# Antibody variants against TsaE

A lone arginine sits on a strand of the target site, just ahead of a loop bearing two adjacent glutamates. The target is the tRNA threonylcarbamoyladenosine biosynthesis protein TsaE from Bacteroidota, and the binder is an antibody Fv. None of these binders has been made or assayed, so all structures and outcomes are predictions.

Target sequence: MTQVYRLEEADSMVQKILTLSKHNIFLFEGSMGVGKTTLIKSFCKHLSVIDTVSSPTFSLVNEYKNTSHESIFHFDCYRLDSEEEAFDFGAEEYLDSGSVCLIEWPDKIQSLLPEMVHSIQLDYINQNTRKIKFD

Starting design: VH: QVQLVQSGAEVKKPGASVKVSCKASGYTFTSYDFEWVRQAPRQGLEWMGEINTDDGEARLNQKFKDRVTMTRDTSTSTVYMELSSLRSEDTAVYYCARYDSLLGEMYWGQGTLVTVSS VL: DIVMTQTPLSLSVTPGQPASISCRSSQSRPNVPLEDLLYWYLHKPGQPPQLLIYEGSNRASGVPDRFSGSGSGTDFTLKISRVEAEDVGVYYCMQITENDDTFGGGTKVEIK

Here is the predicted structure of the unmutated complex.
């Protein structure tokens, strides 16, 4: 699925993506500042996350809880120097847990990723407009 | 059910300012950008700019950026376009619009005629 | 500054015959196909503009299937397979850019 959308339509776009999704792992690709974390906040809202959602700037992974006490894992791999660092954090344990995983900069852990994932590519159009490709 | 109602026609002298309003109803105001487009007599359509209604940030046509201001009021579901230092060339019908990119639907205000004459 | 060049400037069509309008963009984007940023409008005097085609080839809600958009690279076409009296007006292409969104100069369609 490929579509142009406005940032204000992010909640409606995420609702559409979740309706189409078949896997629990979502890979977020795109340049810095394109809106990956903003879109992830909308994902967490639709998943009934009760925690404050922010980019994990001090760790690789933030764990959120939803209203059913289920975990949602938010990865930001931007600062990884190697896949070994992610392995040392236990990245495979999160990826194999069956919980929803929302992963920014997934290329940094490519060899650790399972086969059954969704890919979300965001491209910058202008200040208010993005193009999304969902697989 | 989506409705955009613009303020009424205005007659202005050169050098004055005009502020056109566009009141939205029938949907969540902060979920969509507003576009402003004008057409002068016997001229083509001209994009004036757009405003993000959630954060209030505007993207303005460089031709007008020193003379145009776009604002919104979330409490009244209203966007505004103010054009200053008016010239006779600014005589036009000014339209506001809201685009839903997921549905390919566009809704327009009825237009506001601004006449600039000495 | 982006330029959208439309041809022809004016078109006189016998009712029931096809019409074709061309639009060329001066925009250059390395990662986005320009057809995804292209829109077609019809403007009739005394009415707001009407969106016909969005994102290159998608018909907007309520637009008859005699209207179709196509093109790639920098060259785009709006086709009307059978022109009707209600299709009279000025047609505009428009393209979203990083800075100024830009309309073409327009193509006036008249019935012969």
């Amino acid at each position: 699925m490929t579509q142009v959308y406005r940032l204000e339509e992010a909640d409606s776009m995420v609702q559409k993506i979740l309706t189409l999704s078949k896997h629990n792992i979502f890979l977020f690709e795109g340049s810095m500042g394109v809106g990956k974390t903003t879109l992830i906040k909308s994902f967490c809202k639709h998943l009934s996350v009760i925690d404050t959602v922010s980019s994990p700037t001090f760790s690789l992974v933030n764990e959120y809880k939803n209203t059913s006490h289920e975990s949602i894992f938010h990865f930001d791999c931007y600062r990884l120097d190697s896949e070994e660092e992610a392995f040392d954090f236990g990245a495979e344990e999160y990826l194999d847990s069956g919980s929803v995983c929302l992963i920014e900069w997934p290329d940094k852990i490519q060899s650790l990723l399972p086969e059954m994932v969704h890919s979300i590519q965001l491209d910058y159009i202008n200040q208010n407009t993005r193009k999304i490709k969902f697989d | 059910q989506v409705q955009l109602v613009q303020s009424g026609a205005e007659v202005k002298k050169p050098g004055a300012s005009v502020k056109v309003s566009c009141k939205a109803s029938g949907y969540t105001f902060t979920s969509y950008d507003f576009e402003w487009v004008r057409q002068a007599p016997r001229q083509g359509l001209e994009w004036m700019g757009e405003i993000n209604t959630d954060d209030g940030e505007a993207r303005l046509n460089q031709k007008f950026k020193d003379r145009v201001t776009m604002t919104r009021d979330t409490s009244t579901s209203t966007v505004y376009m103010e054009l200053s230092s008016l010239r006779s060339e600014d005589t036009a019908v000014y339209y506001c619009a809201r685009y839903d990119s997921l549905l390919g639907e566009m809704y327009w205000g009825q237009g506001t005629l601004v006449t600039v004459s000495s | 500054d982006i330029v959208m060049t439309q041809t022809p400037l004016s078109l006189s069509v016998t009712p029931g015959q096809p019409a074709s309008i061309s639009c060329r963009s001066s925009q250059s984007r390395p990662n986005v196909p320009l057809e995804d940023l292209l829109y077609w409008y019809l403007h009739k005097p005394g009415q707001p503009p009407q969106l016909l085609i969005y994102e290159g080839s998608n018909r907007a809600s309520g637009v008859p299937d005699r209207f179709s958009g196509s093109g790639s690279g920098t060259d785009f076409t709006l086709k009307i397979s059978r022109v009707e009296a209600e299709d009279v007006g000025v047609y505009y292409c428009m393209q979203i850019t990083e800075n100024d969104d830009t309309f073409g100069g327009g193509t006036k369609v008249e019935i012969k």

Numbering runs sequentially along each chain, without an antibody numbering scheme. Each variant is built from and compared with the reference, the best design so far.

## Heavy-chain S31I and Y32W

Problem: What follows when CDR-H1 Ser31 becomes isoleucine and Tyr32 becomes tryptophan?

Solution: The variant is a poorer predicted binder and is set aside. Both changes add hydrophobic bulk, but neither this variant nor the starting design docks reliably, so contacts cannot explain the loss.

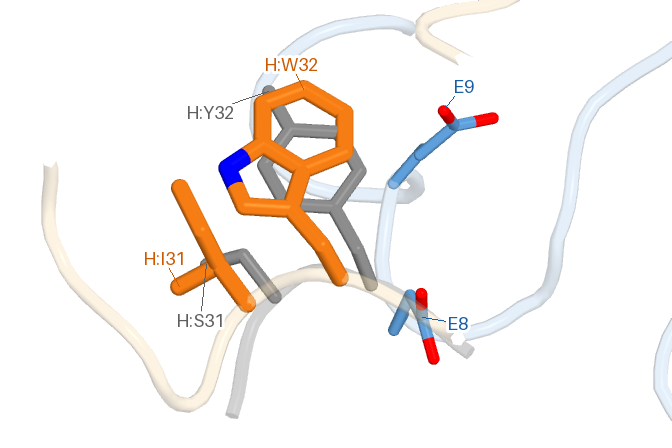
Heavy-chain S31I and Y32W near target Glu8 and Glu9, with old side chains gray, new ones orange and target residues blue. Dashes in these pictures mark polar contacts in a single prediction; some don't hold up in repeat predictions, and the text doesn't count them.

## Heavy-chain T53H and L102H

Problem: How do histidines fare in place of Thr53 in CDR-H2 and Leu102 in CDR-H3?

Solution: The pair underperforms in silico and is dropped. Polar rings replace a small hydroxyl-bearing side chain and an aliphatic one. The binding mode remains uncertain, and neither change can be blamed alone.

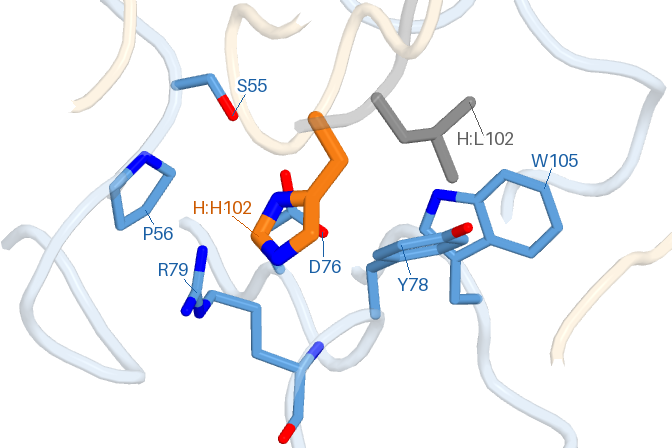
Heavy-chain L102H near target Pro56, Tyr78 and Trp105, with the old binder laid onto the new pose.

## Light-chain D36W

Problem: What is the effect of exchanging CDR-L1 Asp36 for tryptophan?

Solution: It is a predicted loss, so aspartate stays. A negative charge gives way to a large aromatic ring, but there is no trustworthy complex to show why that matters.

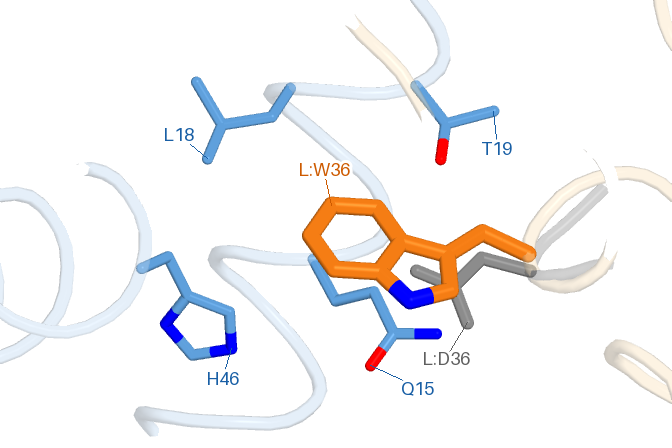
Light-chain D36W near target Gln15, Leu18, Thr19 and His46, with the old binder superimposed on the new pose.

## Heavy-chain T30N

Problem: How does asparagine compare with threonine at position 30 of CDR-H1?

Solution: Asparagine comes out behind in the prediction and is not kept. Both residues are small and polar, and with the docking unresolved, the cause is unknown.

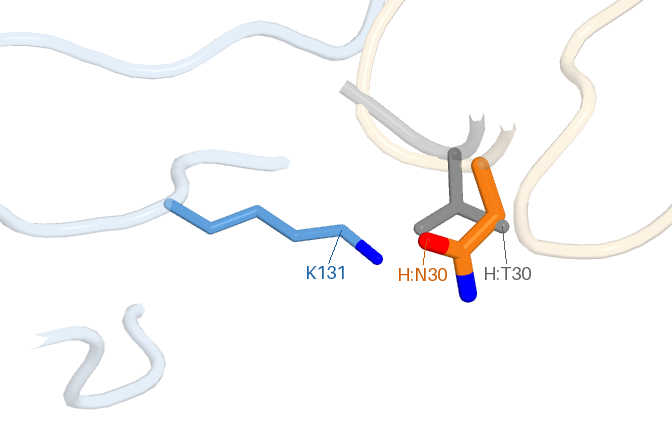
Heavy-chain T30N near target Lys131, with the old binder laid onto the new pose.

## Heavy-chain R59G

Problem: What happens when Arg59 in CDR-H2 is cut back to glycine?

Solution: The variant is expected to be a weaker binder, so arginine remains. Glycine removes a positive charge and loosens the backbone, though neither effect can be tied to a dependable contact.

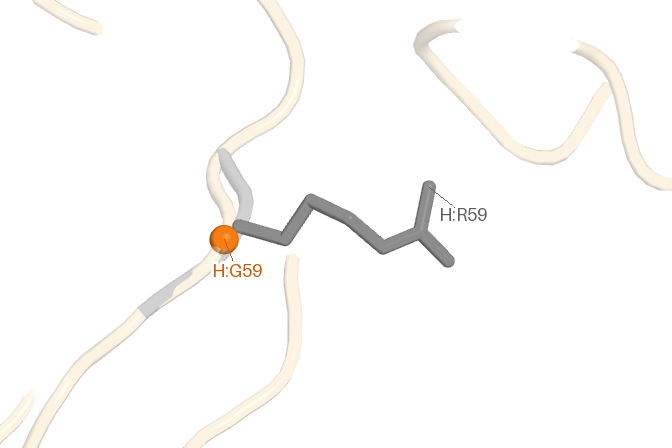
Heavy-chain R59G, with the old binder laid onto the new pose and no target residue close enough to draw.

## Light-chain Y39L

Problem: How does the design respond to leucine in place of CDR-L1 Tyr39?

Solution: Predicted binding is about the same, and the starting design remains the reference. With or without the aromatic ring and its hydroxyl, the antibody finds no convincing placement.

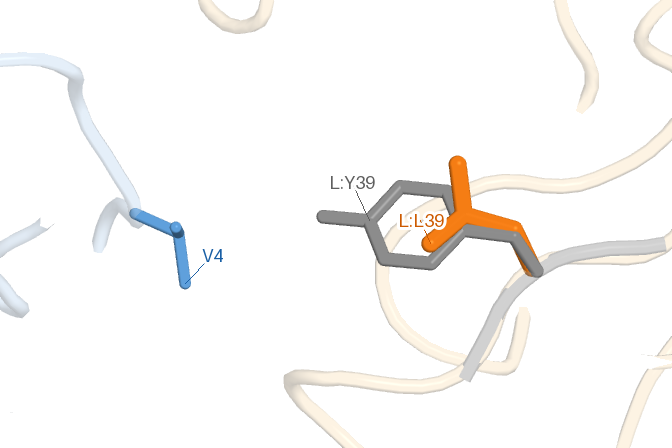
Light-chain Y39L near target Val4.

## Heavy-chain Y32R

Problem: What results from replacing CDR-H1 Tyr32 with arginine?

Solution: The result is a large predicted gain, and this variant becomes the reference. Where the tyrosine design has no settled binding mode, heavy-chain Arg32 lies against target Glu9 and forms a salt bridge with it. A positive charge facing the acidic target loop plausibly helps fix the antibody in place.

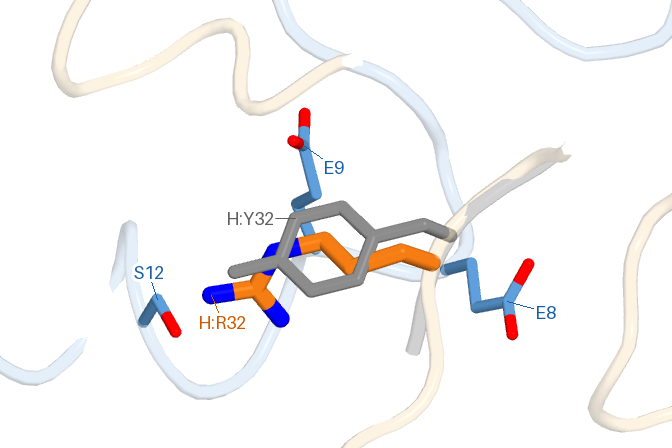
Heavy-chain Y32R near target Glu8, Glu9 and Ser12.

## Light-chain E98L

Problem: How does leucine fare in place of Glu98 in CDR-L3?

Solution: The variant is a far poorer predicted binder, so glutamate is retained. Light-chain Glu98 only grazes target Tyr124, Ile125 and Asn126, yet with leucine the complex is no longer well defined. Such light contacts do not explain so large an effect, although a partly exposed position may prefer a charged side chain.

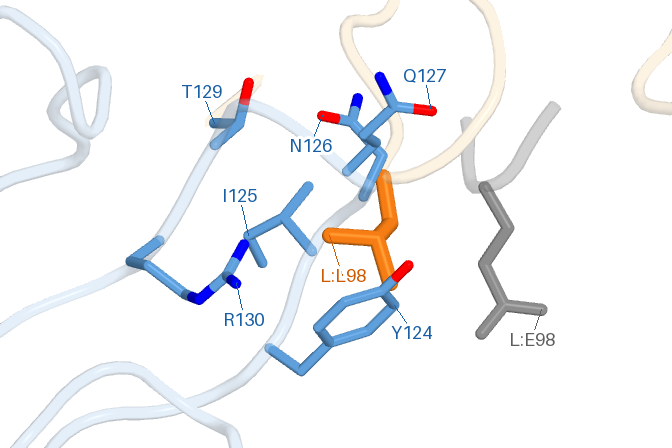
Light-chain E98L near target Tyr124, Ile125 and Asn126, with the variant laid onto the earlier design's pose.

## Light-chain T97I

Problem: What follows when CDR-L3 Thr97 becomes isoleucine?

Solution: The variant comes out far behind in the prediction and is discarded. Light-chain Thr97 hydrogen-bonds through its backbone to target Asn126, whereas the isoleucine variant cannot be placed reliably. A larger, wholly nonpolar side chain may keep this backbone from approaching the target strand.

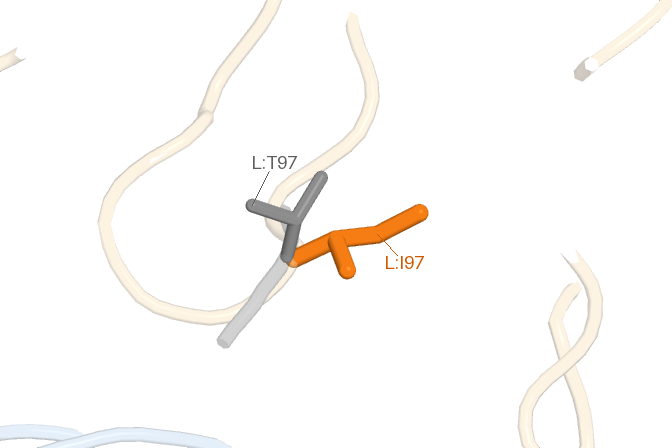
Light-chain T97I, with the variant laid onto the earlier design's pose and no target residue near enough to show.

## Heavy-chain R32Y and light-chain T97G

Problem: What happens when heavy-chain Arg32 returns to tyrosine while light-chain Thr97 becomes glycine?

Solution: This variant is expected to be a much stronger binder, and both changes enter the reference. Heavy-chain Tyr32 gives up the salt bridge to target Glu9 and only brushes that residue and target Glu8. Light-chain Gly97 keeps the backbone hydrogen bond to target Asn126.

Elsewhere, target Asn128 trades its hydrogen bond with heavy-chain Glu50 for bonds with heavy-chain Asp33 and Asn52, the latter also resting against it. Hydrogen bonds from heavy-chain Thr53 to target Glu8 and from light-chain Arg29 to the target Tyr124 backbone disappear.

The variant differs from the starting design only by light-chain T97G, so its advantage over that design belongs to glycine. Small size or backbone freedom may let CDR-L3 settle against the target, which also fits the isoleucine result. Whether tyrosine or arginine is preferable alongside this glycine is untested.

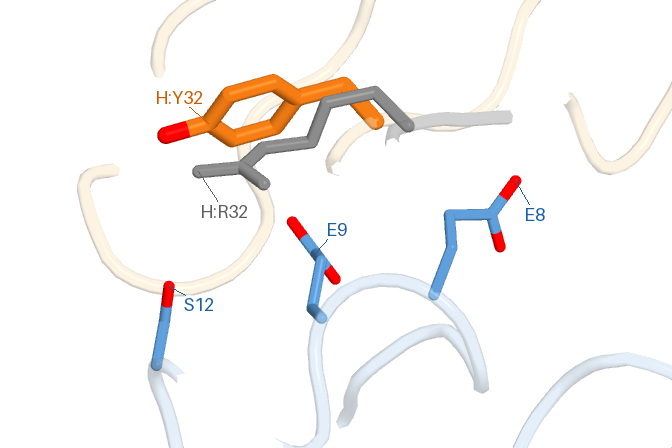
Heavy-chain R32Y near target Glu8, Glu9 and Ser12.

## Heavy-chain S31G

Problem: How does glycine compare with serine at position 31 of CDR-H1?

Solution: The two are roughly level in the prediction, and serine stays. Either residue makes only glancing contact with target Glu8 and Glu9, suggesting that the hydroxyl contributes little. Heavy-chain Asp54 gains contact with target Glu8, while hydrogen bonds from heavy-chain Asp33 to target Asn128 and from the heavy-chain Thr53 backbone to target Glu8 are lost.

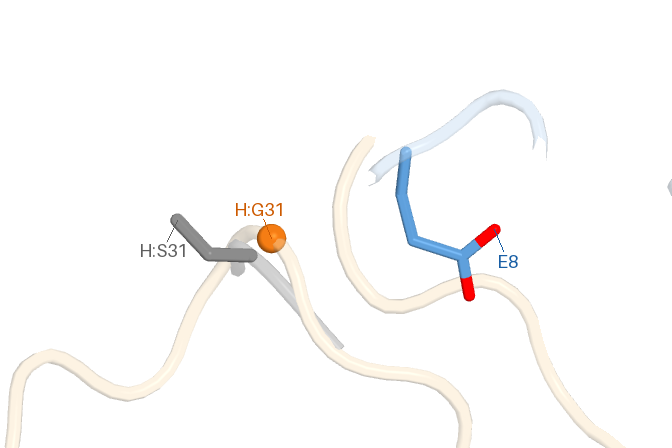
Heavy-chain S31G near target Glu8.

## Light-chain E55I

Problem: What is the effect of swapping CDR-L2 Glu55 for isoleucine?

Solution: The variant underperforms by a wide margin in silico and is dropped. Both side chains sit against target Val4, but only glutamate hydrogen-bonds to its backbone. Heavy-chain Ser101 picks up a bond to that backbone, while the heavy-chain Thr53 backbone loses its bond to target Glu8. Nonpolar contact alone appears to be a poor substitute for a polar partner at this strand.

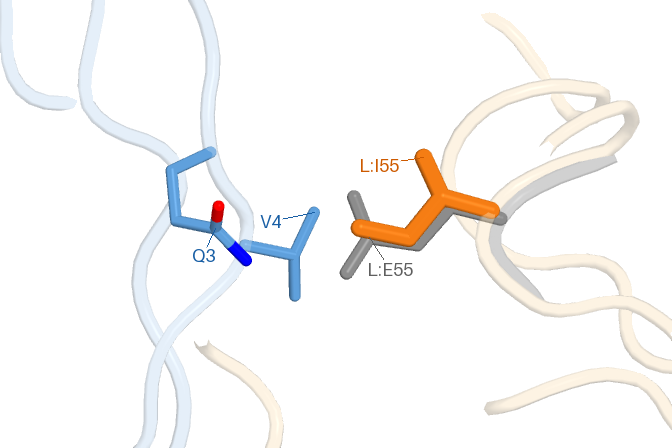
Light-chain E55I near target Gln3 and Val4.

## Heavy-chain D33E and S101L

Problem: What results when CDR-H1 Asp33 becomes glutamate and CDR-H3 Ser101 becomes leucine?

Solution: Together they bring a large predicted loss, and neither is kept. Heavy-chain Glu33 gains a salt bridge with target Arg6 but stays near the like charge of target Glu8. It also lacks the aspartate's backbone hydrogen bond to target Glu8 and its bond to target Asn128, from which heavy-chain Asn52 withdraws too.

Heavy-chain Leu101 leans on target Val4 and Tyr5, replacing the serine's hydrogen bonds to target Gln3, Arg6 and Glu9. The lost polar network probably outweighs the new contacts, but the two changes cannot be judged separately.

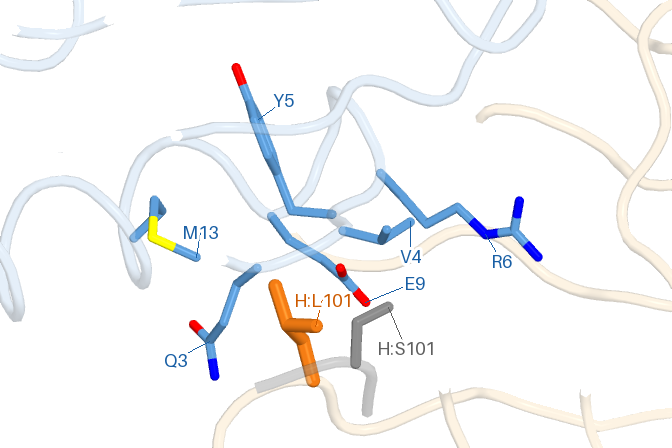
Heavy-chain S101L near target Gln3, Val4, Tyr5, Arg6 and Glu9.

## Heavy-chain D33G

Problem: How does the design respond when CDR-H1 Asp33 becomes glycine?

Solution: It comes out ahead in the prediction and becomes the reference. Heavy-chain Asp33 presses against target Arg6 and Glu8 and hydrogen-bonds to target Asn128, but it brings a negative charge close to that glutamate. Glycine keeps only the backbone hydrogen bond to target Glu8.

Heavy-chain Glu50 takes over from heavy-chain Asn52 at target Asn128, and heavy-chain Ser101 gains a bond to the target Val4 backbone. Relief of charge repulsion is a likely reason for the gain, and one that glutamate at this position would not offer.

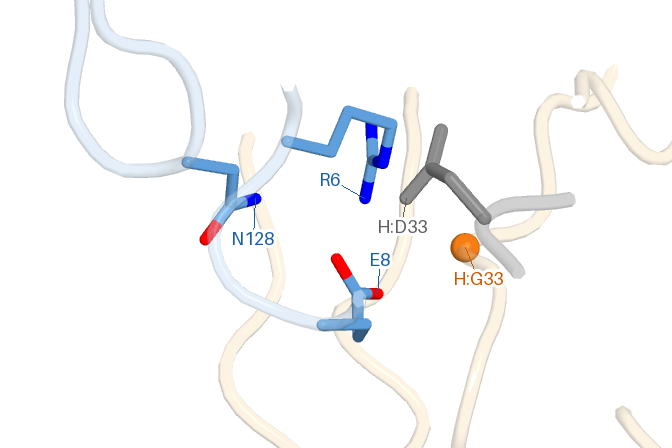
Heavy-chain D33G near target Arg6, Glu8 and Asn128.

## What this target wants from a binder

The best design overall carries light-chain T97G and heavy-chain D33G. It is a far better predicted binder than the starting design, with a confidently modelled interface.

Final design: VH: QVQLVQSGAEVKKPGASVKVSCKASGYTFTSYGFEWVRQAPRQGLEWMGEINTDDGEARLNQKFKDRVTMTRDTSTSTVYMELSSLRSEDTAVYYCARYDSLLGEMYWGQGTLVTVSS VL: DIVMTQTPLSLSVTPGQPASISCRSSQSRPNVPLEDLLYWYLHKPGQPPQLLIYEGSNRASGVPDRFSGSGSGTDFTLKISRVEAEDVGVYYCMQIGENDDTFGGGTKVEIK

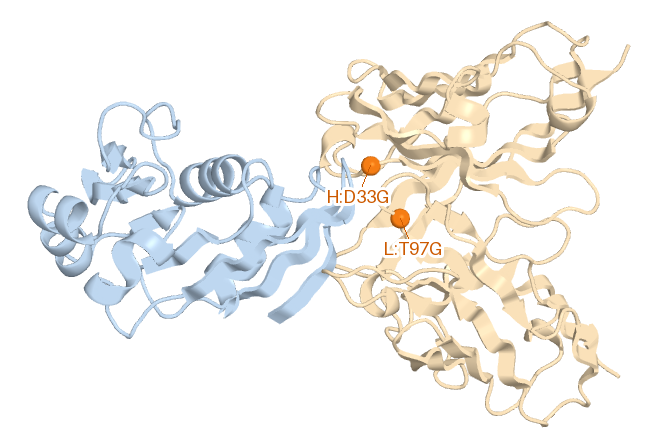
The whole final complex, with the target pale blue, the binder pale orange, and the changes light-chain T97G and heavy-chain D33G marked as orange spheres.

The predictions favor glycine at light-chain 97 and heavy-chain 33, where the binder's backbone hydrogen-bonds to target Asn126 and Glu8, respectively. They also favor glutamate at light-chain 55, bonding to the target Val4 backbone, and at light-chain 98, against target Tyr124. Heavy-chain 32 meets target Glu9 with tyrosine, although arginine is much preferred when light-chain 97 is threonine.

Other modelled contacts suggest further preferences. Acidic side chains meet the target's positive charges, with heavy-chain Glu50 at target Arg6 and light-chain Asp36 at target Lys131. Small, polar heavy-chain Ser101 bonds to target Gln3, Val4 and Glu9, and the long heavy-chain Arg59 rests on target Asn126. Aliphatic side chains cover the nonpolar spots, with heavy-chain Leu102 on target Met13 and light-chain Val32 and Leu37 on target Ile125.

The predictions disfavor an acidic residue at heavy-chain 33, added bulk at light-chain 97, and hydrophobic replacements for the acidic residues at light-chain 36, 55 and 98.